# Shaping a minibinder for a cyclic nucleotide-binding domain-containing protein

The target was a cyclic nucleotide-binding domain-containing protein.

Target sequence: MKLIEHIPLIKQMEIINRLSFFREFSLSERQVLLESFSHLYLVKQGRAVFKQYDTDKRLYIVLSGSLMVFKQSHLLELGTIEPGEFIGEGAFINNREHSTSARAKVDTILLAITPEALTRLPNVIREKIKDRIIEGMSERITKLSTYLESRS

Starting minibinder sequence: KKKKEKRKKDLKKFFNFFFSFKSQVFDEVFKLLSSSSSFSFFSKGSDSTYSKVFKALKKVEDLLWDLAEILLEALQQ

In silico complex, binder last:
Amino acid sequence: MKLIEHIPLIKQMEIINRLSFFREFSLSERQVLLESFSHLYLVKQGRAVFKQYDTDKRLYIVLSGSLMVFKQSHLLELGTIEPGEFIGEGAFINNREHSTSARAKVDTILLAITPEALTRLPNVIREKIKDRIIEGMSERITKLSTYLESRS
Amino acid sequence: KKKKEKRKKDLKKFFNFFFSFKSQVFDEVFKLLSSSSSFSFFSKGSDSTYSKVFKALKKVEDLLWDLAEILLEALQQ
């Protein structure tokens, strides 16, 4: 992954203002998160974001592009993470090992939040992130369940 | 042919079980999320409540990823 240091805040805001993850954040809350509590990364197509069992504990929110989810044992695509969705929440919230691996399907821009940044965030923003994680997990479970049901 | 048919039948059984179990957990989680004006209940009232909900959802999701893996492997044979 390659750190992106020079995207203007206005451009970052244009991207995230349309994404479902941030829909309940105020504009000022989005700005605070982008300026002081997160980092942007470019992941080139085919490159890994994290591997199953590694020590990366960051929450990743897809801003642009797409990720594939797979298990290290066979590398088959099991599902995708699309803009406004996230991955890495197991390690981020509960310090667990990643149960799956993720790589970029296309050139992908990620917003990364560390566990340390979560503890430093204003309480309102921290709690909104935690709520978004629960809701997003529920949505992802429904999406995957629907996919599997259609295949049966 | 017989081996493929049995594998398909076993996958259908596992899927039906997970769908039923997931629906129960999903309904319970949405009741908690919608039960009050307070998402702050999760953050103020108990870190253990948030952790329990998170762990339950994560267990369900992990099982669904495992099931997806088994299904895709079976389809590729």
């Amino acid at each position: 992954m390659k750190l992106i240091e020079h995207i203007p805040l206005i451009k970052q805001m244009e991207i995230i203002n349309r994404l479902s993850f941030f829909r309940e954040f105020s504009l000022s809350e989005r700005q605070v998160l982008l300026e002081s509590f997160s980092h942007l990364y470019l992941v080139k197509q085919g490159r890994a974001v994290f591997k199953q069992y590694d020590t990366d504990k960051r929450l990743y929110i897809v801003l642009s592009g797409s990720l594939m989810v797979f298990k290290q044992s066979h590398l088959l695509e099991l599902g995708t993470i699309e803009p406004g969705e996230f991955i890495g929440e197991g390690a981020f919230i509960n310090n667990r090992e990643h149960s799956t691996s993720a790589r970029a399907k296309v050139d992908t821009i990620l917003l990364a939040i560390t566990p340390e940044a979560l503890t430093r965030l204003p309480n309102v923003i921290r709690e909104k992130i935690k709520d978004r994680i629960i809701e997003g997990m529920s949505e992802r479970i429904t999406k995957l369940s629907t996919y599997l049901e259609s295949r049966s | 042919k017989k081996k493929k048919e049995k594998r398909k039948k076993d996958l259908k059984k596992f899927f039906n079980f997970f769908f039923s179990f997931k629906s129960q957990v999903f309904d319970e989680v949405f009741k908690l999320l919608s039960s009050s004006s307070s998402f702050s209940f999760f953050s103020k009232g108990s870190d253990s409540t948030y952790s329990k909900v998170f762990k339950a959802l994560k267990k369900v999701e992990d099982l669904l990823w495992d099931l997806a893996e088994i299904l895709l492997e079976a389809l590729q044979q």

Every structure and binding effect described here was predicted by computation, and none was measured.

## The binder's second helix, from Tyr50 to Leu67

The Tyr50Lys variant was predicted to bind more weakly than the starting design. The binder's tyrosine had rested against target residues Ile93, Lys130 and Ile134 and formed a hydrogen bond to the Lys130 backbone. With lysine, the binder could not be placed reliably. The likely problem was that a flexible, positive side chain suited neither the isoleucines nor the target's own lysine. The starting design remained the parent sequence, meaning the best design so far and the basis for the next variant.

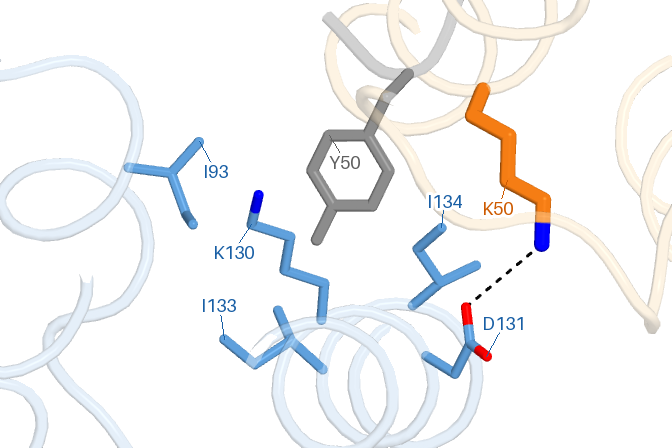
Tyr50Lys, with the old side chain in gray, the new one in orange, and target residues Ile93, Lys130, Asp131, Ile133 and Ile134 in blue. Here and below, any dashes link polar atoms that lie close in one sampled model; the description keeps to bonds found in a majority of the models.

Asp66Val was expected to leave affinity about the same. The aspartate had formed a salt bridge with the target's Lys71, whereas valine found no lasting partner, and a hydrogen bond from binder Asp62 to target Ser99 also disappeared. These polar links apparently added little, as often happens where water competes for them. The replacement was not kept.

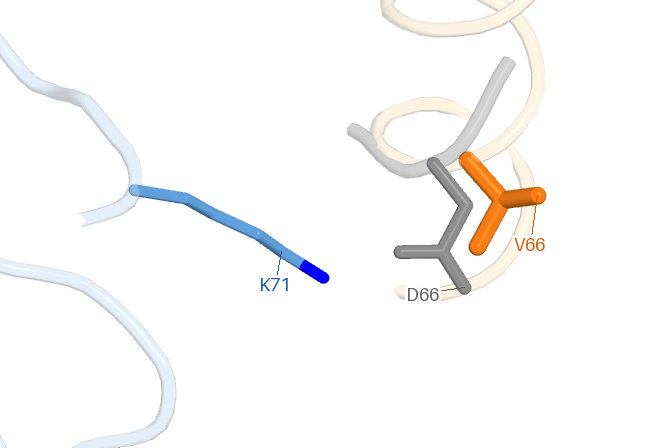
Asp66Val beside the target's Lys71.

Tyr50His was predicted to bind far more weakly than the parent sequence. In place of tyrosine's fit against target Ile93, Lys130 and Ile134, there was no dependable bound arrangement to inspect. Histidine is aromatic but smaller and more polar, which suggested that this patch needed more nonpolar surface than its ring could offer.

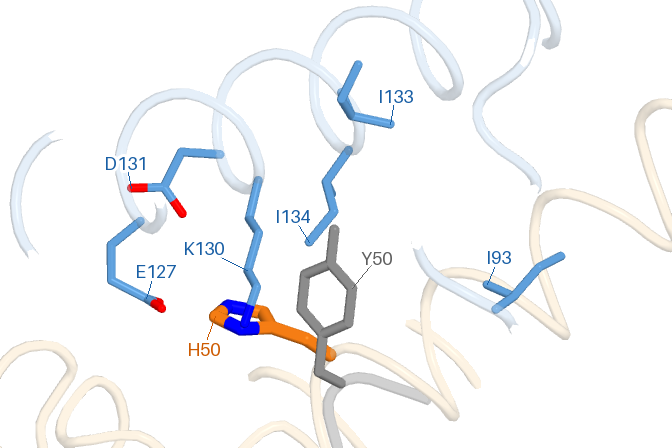
Tyr50His among target residues including Ile93, Glu127, Lys130 and Ile134.

The Leu67Ile replacement was expected to reduce affinity. Leucine had leaned on the target's Leu148, which isoleucine only grazed. The two side chains are the same size, but isoleucine branches closer to the backbone, and that shape probably reached less well across the interface.

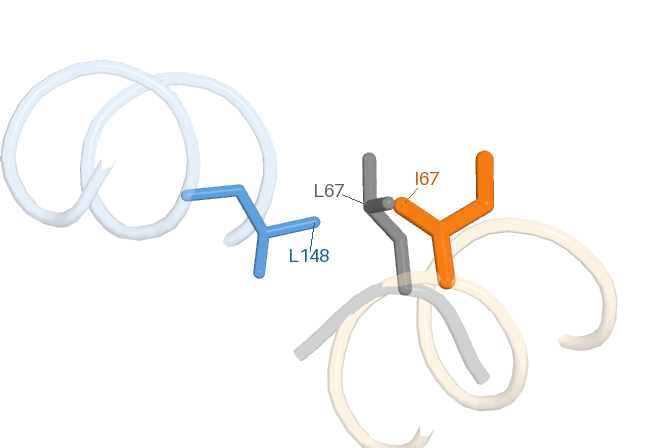
Leu67Ile next to the target's Leu148.

With Tyr50Phe, predicted binding was essentially unchanged. Phenylalanine gave up the hydrogen bond to the target's Lys130 backbone but still lay against Ile93, Lys130 and Ile134. Elsewhere, binder Ser40 gained a hydrogen bond to target Asp131, while binder Asp47 came near the similarly charged target Glu127. Alongside the lysine and histidine results, this suggested that the hydrophobic ring mattered more than the hydroxyl. The parent sequence kept tyrosine.

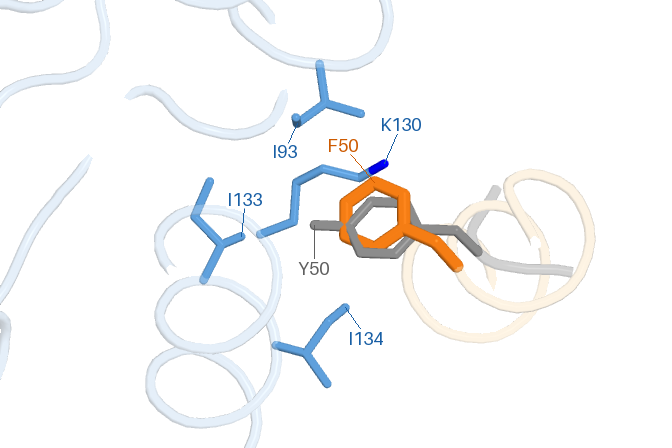
Tyr50Phe with target Ile93, Lys130, Ile133 and Ile134.

## The tip and middle of the second helix

Glu73Asn was predicted to bind about as tightly as the parent sequence. Glutamate had only brushed the target's loop residues His74 and Leu76. Asparagine formed a hydrogen bond to His74, and binder Lys58 picked up contact with target Arg96. A hydrogen bond at the edge of an interface may do little more than replace one to water, and this variant was not carried forward.

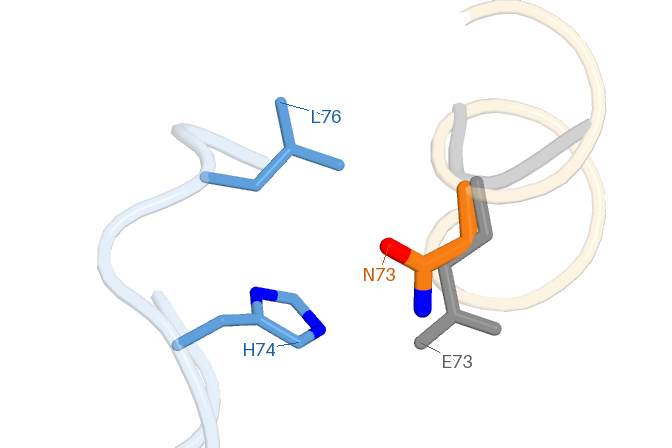
Glu73Asn near target His74 and Leu76.

Lys58Gly was expected to reduce affinity sharply. The lysine, in the middle of the helix, had made a salt bridge with target Glu89 and lain along target Met137. The glycine variant had no trustworthy placement on the target. Glycine offers no side chain for either interaction and tends to loosen helices, so both effects may have contributed.

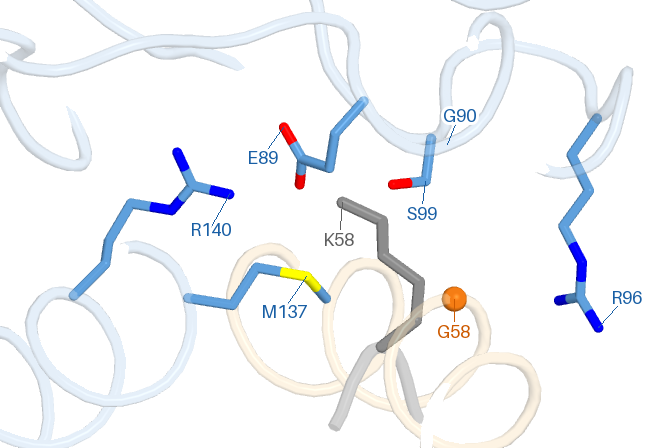
Lys58Gly laid onto the parent sequence's pose, with target Glu89, Gly90, Arg96, Ser99, Met137 and Arg140.

The Leu75Tyr variant was predicted to bind more weakly. Leucine had been only just in reach of target Arg151, and the larger tyrosine merely skimmed Arg151 and Ser152. Binder Phe19 and Lys58 gained contact with target Ser145 and Arg96, respectively, while binder Glu69 fitted less closely against target Lys71. These mixed shifts did not clearly explain the loss.

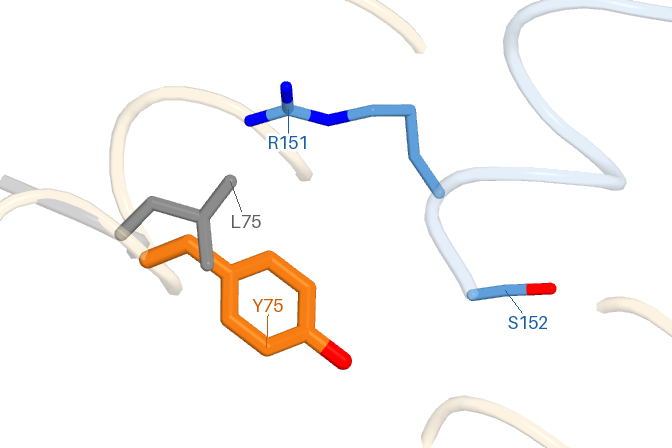
Leu75Tyr beside target Arg151 and Ser152.

Leu72Lys made no appreciable difference to expected affinity. Leucine had touched target Leu78. Lysine kept that contact, reached target Glu77 and Tyr147, and formed a hydrogen bond to the Glu77 backbone. The cost of partly burying a charge may have offset those additions, and leucine stayed in the parent sequence.

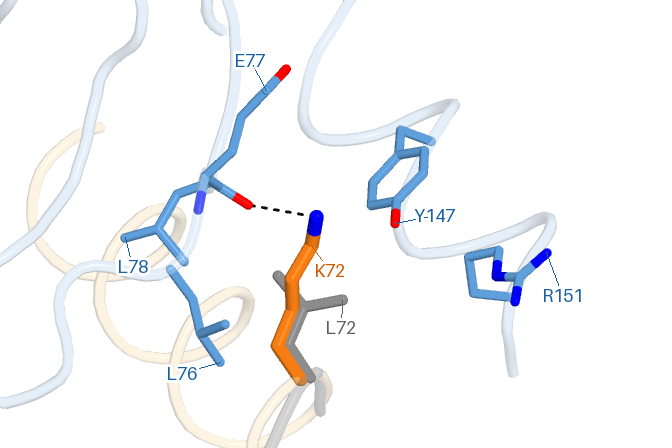
Lysine replacing binder Leu72, with target Leu76, Glu77, Leu78, Tyr147 and Arg151.

Lys58Phe was predicted to bind far more tightly. The salt bridge to target Glu89 was gone, but the ring settled against a broad target surface formed by Glu89, Gly90, Ile93, Asn94, Arg96 and Met137. The replacement also removed a positive charge that had sat close to target Arg140. Better filling of this site and less repulsion were the likely benefits. Glycine had removed the same charge while filling nothing, so charge removal alone did not seem sufficient.

Other contacts shifted too. Binder Phe18 and Phe19 met target Ser145, and binder Tyr50 moved its hydrogen bond to target Asp131, while binder Ser43 and Phe54 drew back from target Glu127 and Glu89, respectively. This variant became the parent sequence.

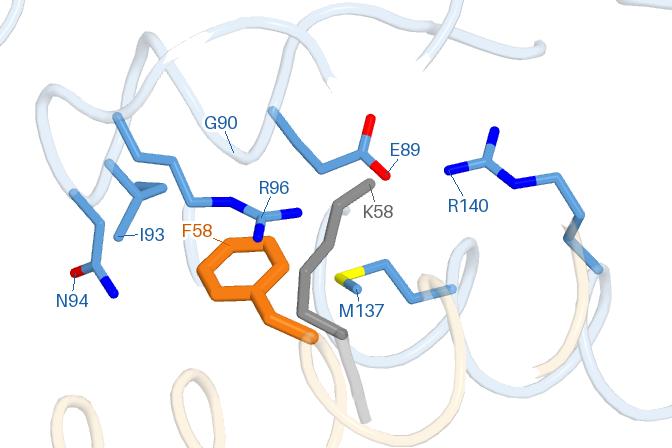
Lys58Phe among target Glu89, Gly90, Ile93, Asn94, Arg96, Met137 and Arg140.

Added to that design, Leu71Val was expected to enhance affinity. Leucine had contacted target Leu148 and Ser152, and the shorter valine retained only Leu148. The gains lay elsewhere: binder Lys22 met target Thr142, binder Phe54 met target Met137, and binder Leu64 met target Arg140. Less bulk here may have let the binder sit more closely along the target's helix. The parent sequence now carried both Phe58 and Val71.

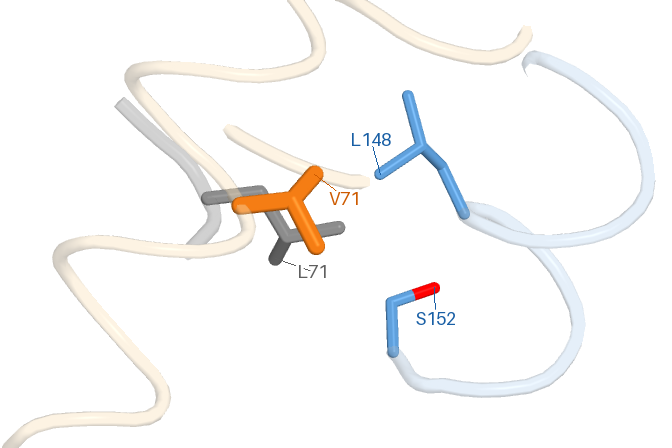
Leu71Val next to target Leu148 and Ser152.

For Leu72Arg, the prediction was much weaker binding. In the updated parent sequence, leucine nestled among target Leu76, Leu78 and Leu148, of which arginine kept only Leu78. The contacts that had arrived with Val71 vanished, although others appeared, including binder Val29 against target Ile134. Arginine's broad, charged end probably fitted this cluster of leucines poorly. Lysine had been tolerated here in an earlier parent sequence, so side-chain shape or the changed surroundings may have mattered more than charge alone.

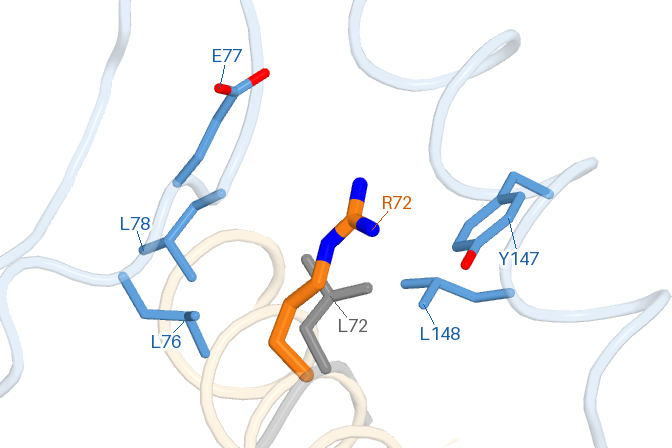
Leu72Arg with target Leu76, Glu77, Leu78, Tyr147 and Leu148.

Leu75Glu left predicted affinity roughly where it was. Glutamate lay against target Arg151, as leucine now did, and added a salt bridge to it, while binder Leu64 lost contact with target Arg140. Pairing charges at this peripheral position brought no evident net benefit, and the replacement was not adopted.

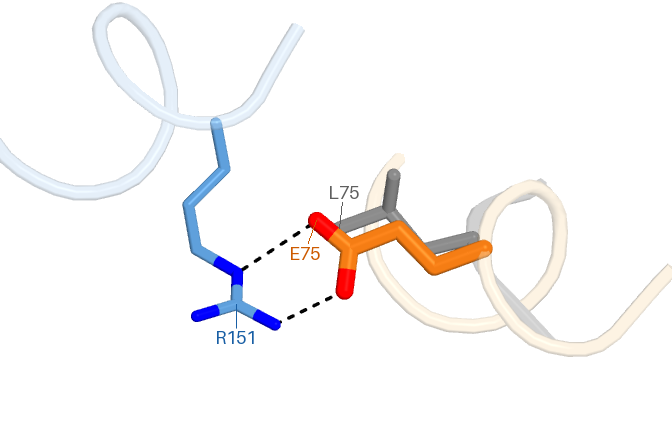
Leu75Glu beside the target's Arg151.

## Both binder helices along the target's C-terminal helix

Phe54Leu was expected to reduce affinity. The phenylalanine had spanned target Ile93, Lys130, Ile133, Ile134 and Met137, whereas leucine reached only Ile93 and Ile134. Among other rearrangements, the binder's Phe58, one helical turn away, lost its hold on target Ile93 and Asn94. The larger ring therefore seemed both to fill its own hydrophobic patch and to support its neighbor.

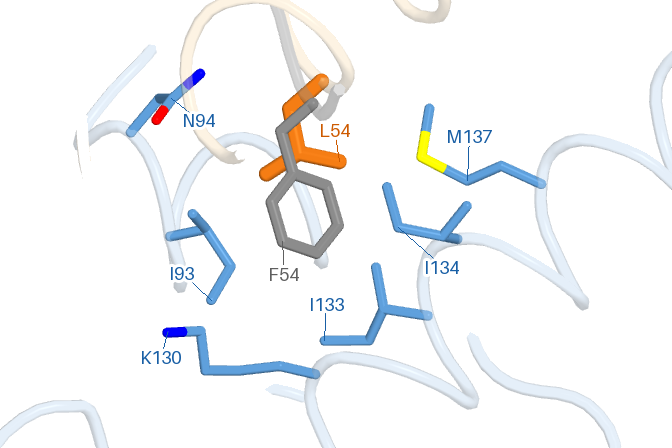
Phe54Leu among target Ile93, Asn94, Lys130, Ile133, Ile134 and Met137.

On the binder's first helix, Phe26Trp gave a variant predicted to bind far more weakly. Both rings touched target Ser138 and Ile141, but with tryptophan, binder Lys22 and Leu64 parted from target Thr142 and Arg140, respectively. The bulkier ring may have propped the helices apart, though the contacts alone did not account for so large a loss.

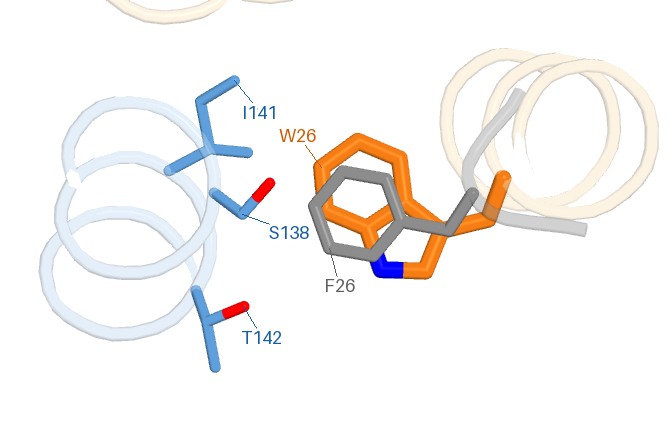
Phe26Trp with target Ser138, Ile141 and Thr142.

The Leu33Thr variant was expected to bind much like the parent sequence. Neither leucine nor threonine held a persistent contact with the target from this part of the first helix, which probably explained why a smaller, more polar residue was tolerated. Leucine was retained.

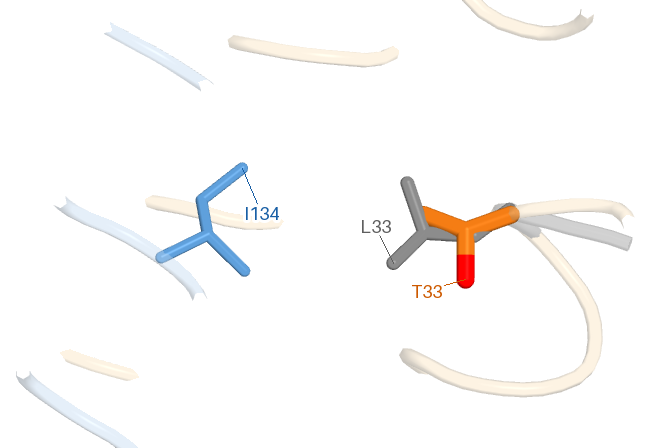
Leu33Thr shown with the target's Ile134.

Phe15Trp had little effect on predicted affinity. Phenylalanine had rested on target Leu148, Glu149 and Ser152, while tryptophan covered Ser145, Leu148 and Glu149 and formed a hydrogen bond to Ser152. On the binder's other helix, Glu61 gained contact with target Ile141, but Leu64 and Trp65 slipped away from target Arg140, and Leu67 from target Leu148. The gains and losses appeared to cancel, and the parent sequence stayed as it was.

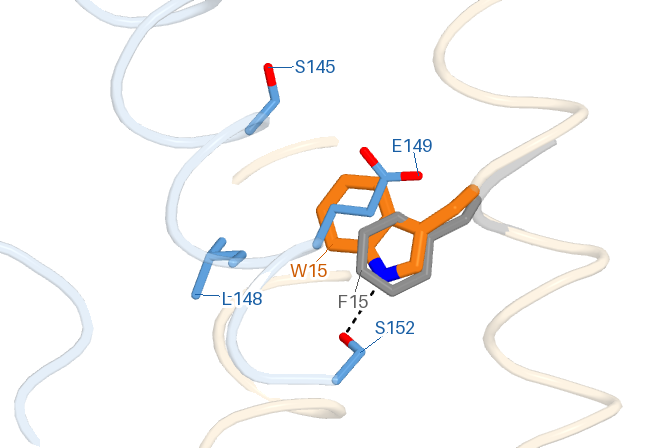
Phe15Trp near target Ser145, Leu148, Glu149 and Ser152.

Leu64Tyr was expected to reduce affinity greatly. Leucine had fitted against the target's helix at Arg140, Ile141, Leu144 and Ser145, and with tyrosine no convincing bound structure emerged. This central site probably lacked room for a long, rigid ring with a polar tip.

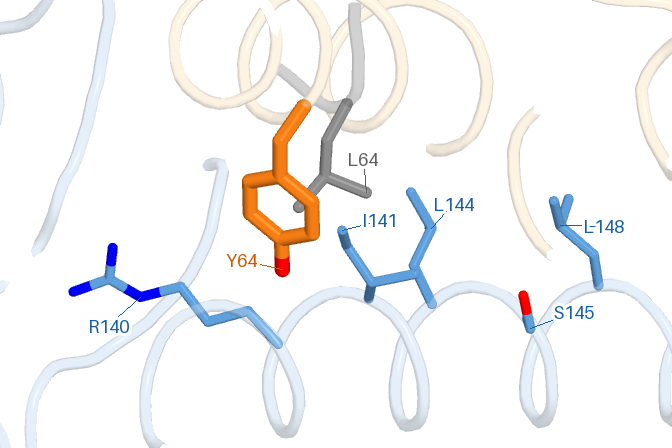
Leu64Tyr among target Arg140, Ile141, Leu144, Ser145 and Leu148.

## The interface as a whole

The best design overall was Lys58Phe + Leu71Val, which was predicted to bind far more tightly than the starting design and had a confidently modelled interface.

Final sequence: KKKKEKRKKDLKKFFNFFFSFKSQVFDEVFKLLSSSSSFSFFSKGSDSTYSKVFKALFKVEDLLWDLAEIVLEALQQ

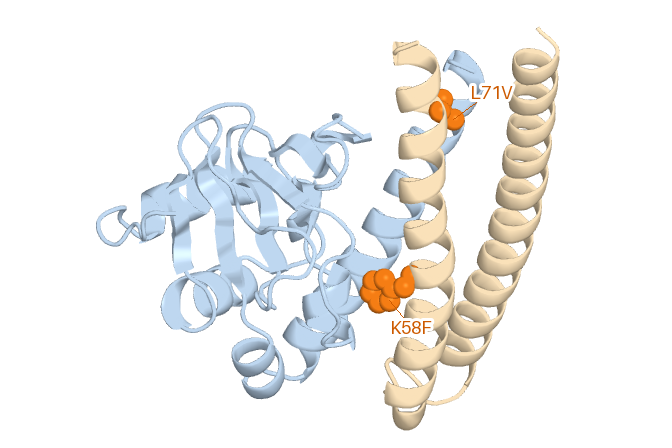
The whole final complex, with the target in pale blue, the binder in pale orange, and the Lys58Phe + Leu71Val side chains as orange spheres.

The predictions favored a row of large hydrophobic rings on the binder, facing the target surface around Ile93, Ile134 and Met137. That meant tyrosine or phenylalanine at binder position 50 and phenylalanine at 54 and 58, with position 58 supplying the largest gain. Farther along the binder helix, they favored closely fitting aliphatic side chains: leucine at 64, 67 and 72, and the smaller valine at 71. On the first helix, phenylalanine suited position 26 much better than tryptophan. Binder Trp65 and Glu69 also engaged the target, around Leu78 and Lys71 respectively, but were never varied, so their preferences remained unknown.

The same predictions argued against lysine or histidine at binder position 50, a smaller side chain at 54, glycine at 58, isoleucine at 67, arginine at 72, and added aromatic bulk at 26, 64 or 75. Binder positions 15, 33, 66 and 73 tolerated the replacements tried, and adding or removing peripheral salt bridges and hydrogen bonds changed little. Predicted affinity for this target responded best to nonpolar side chains matched in size and shape to their sites.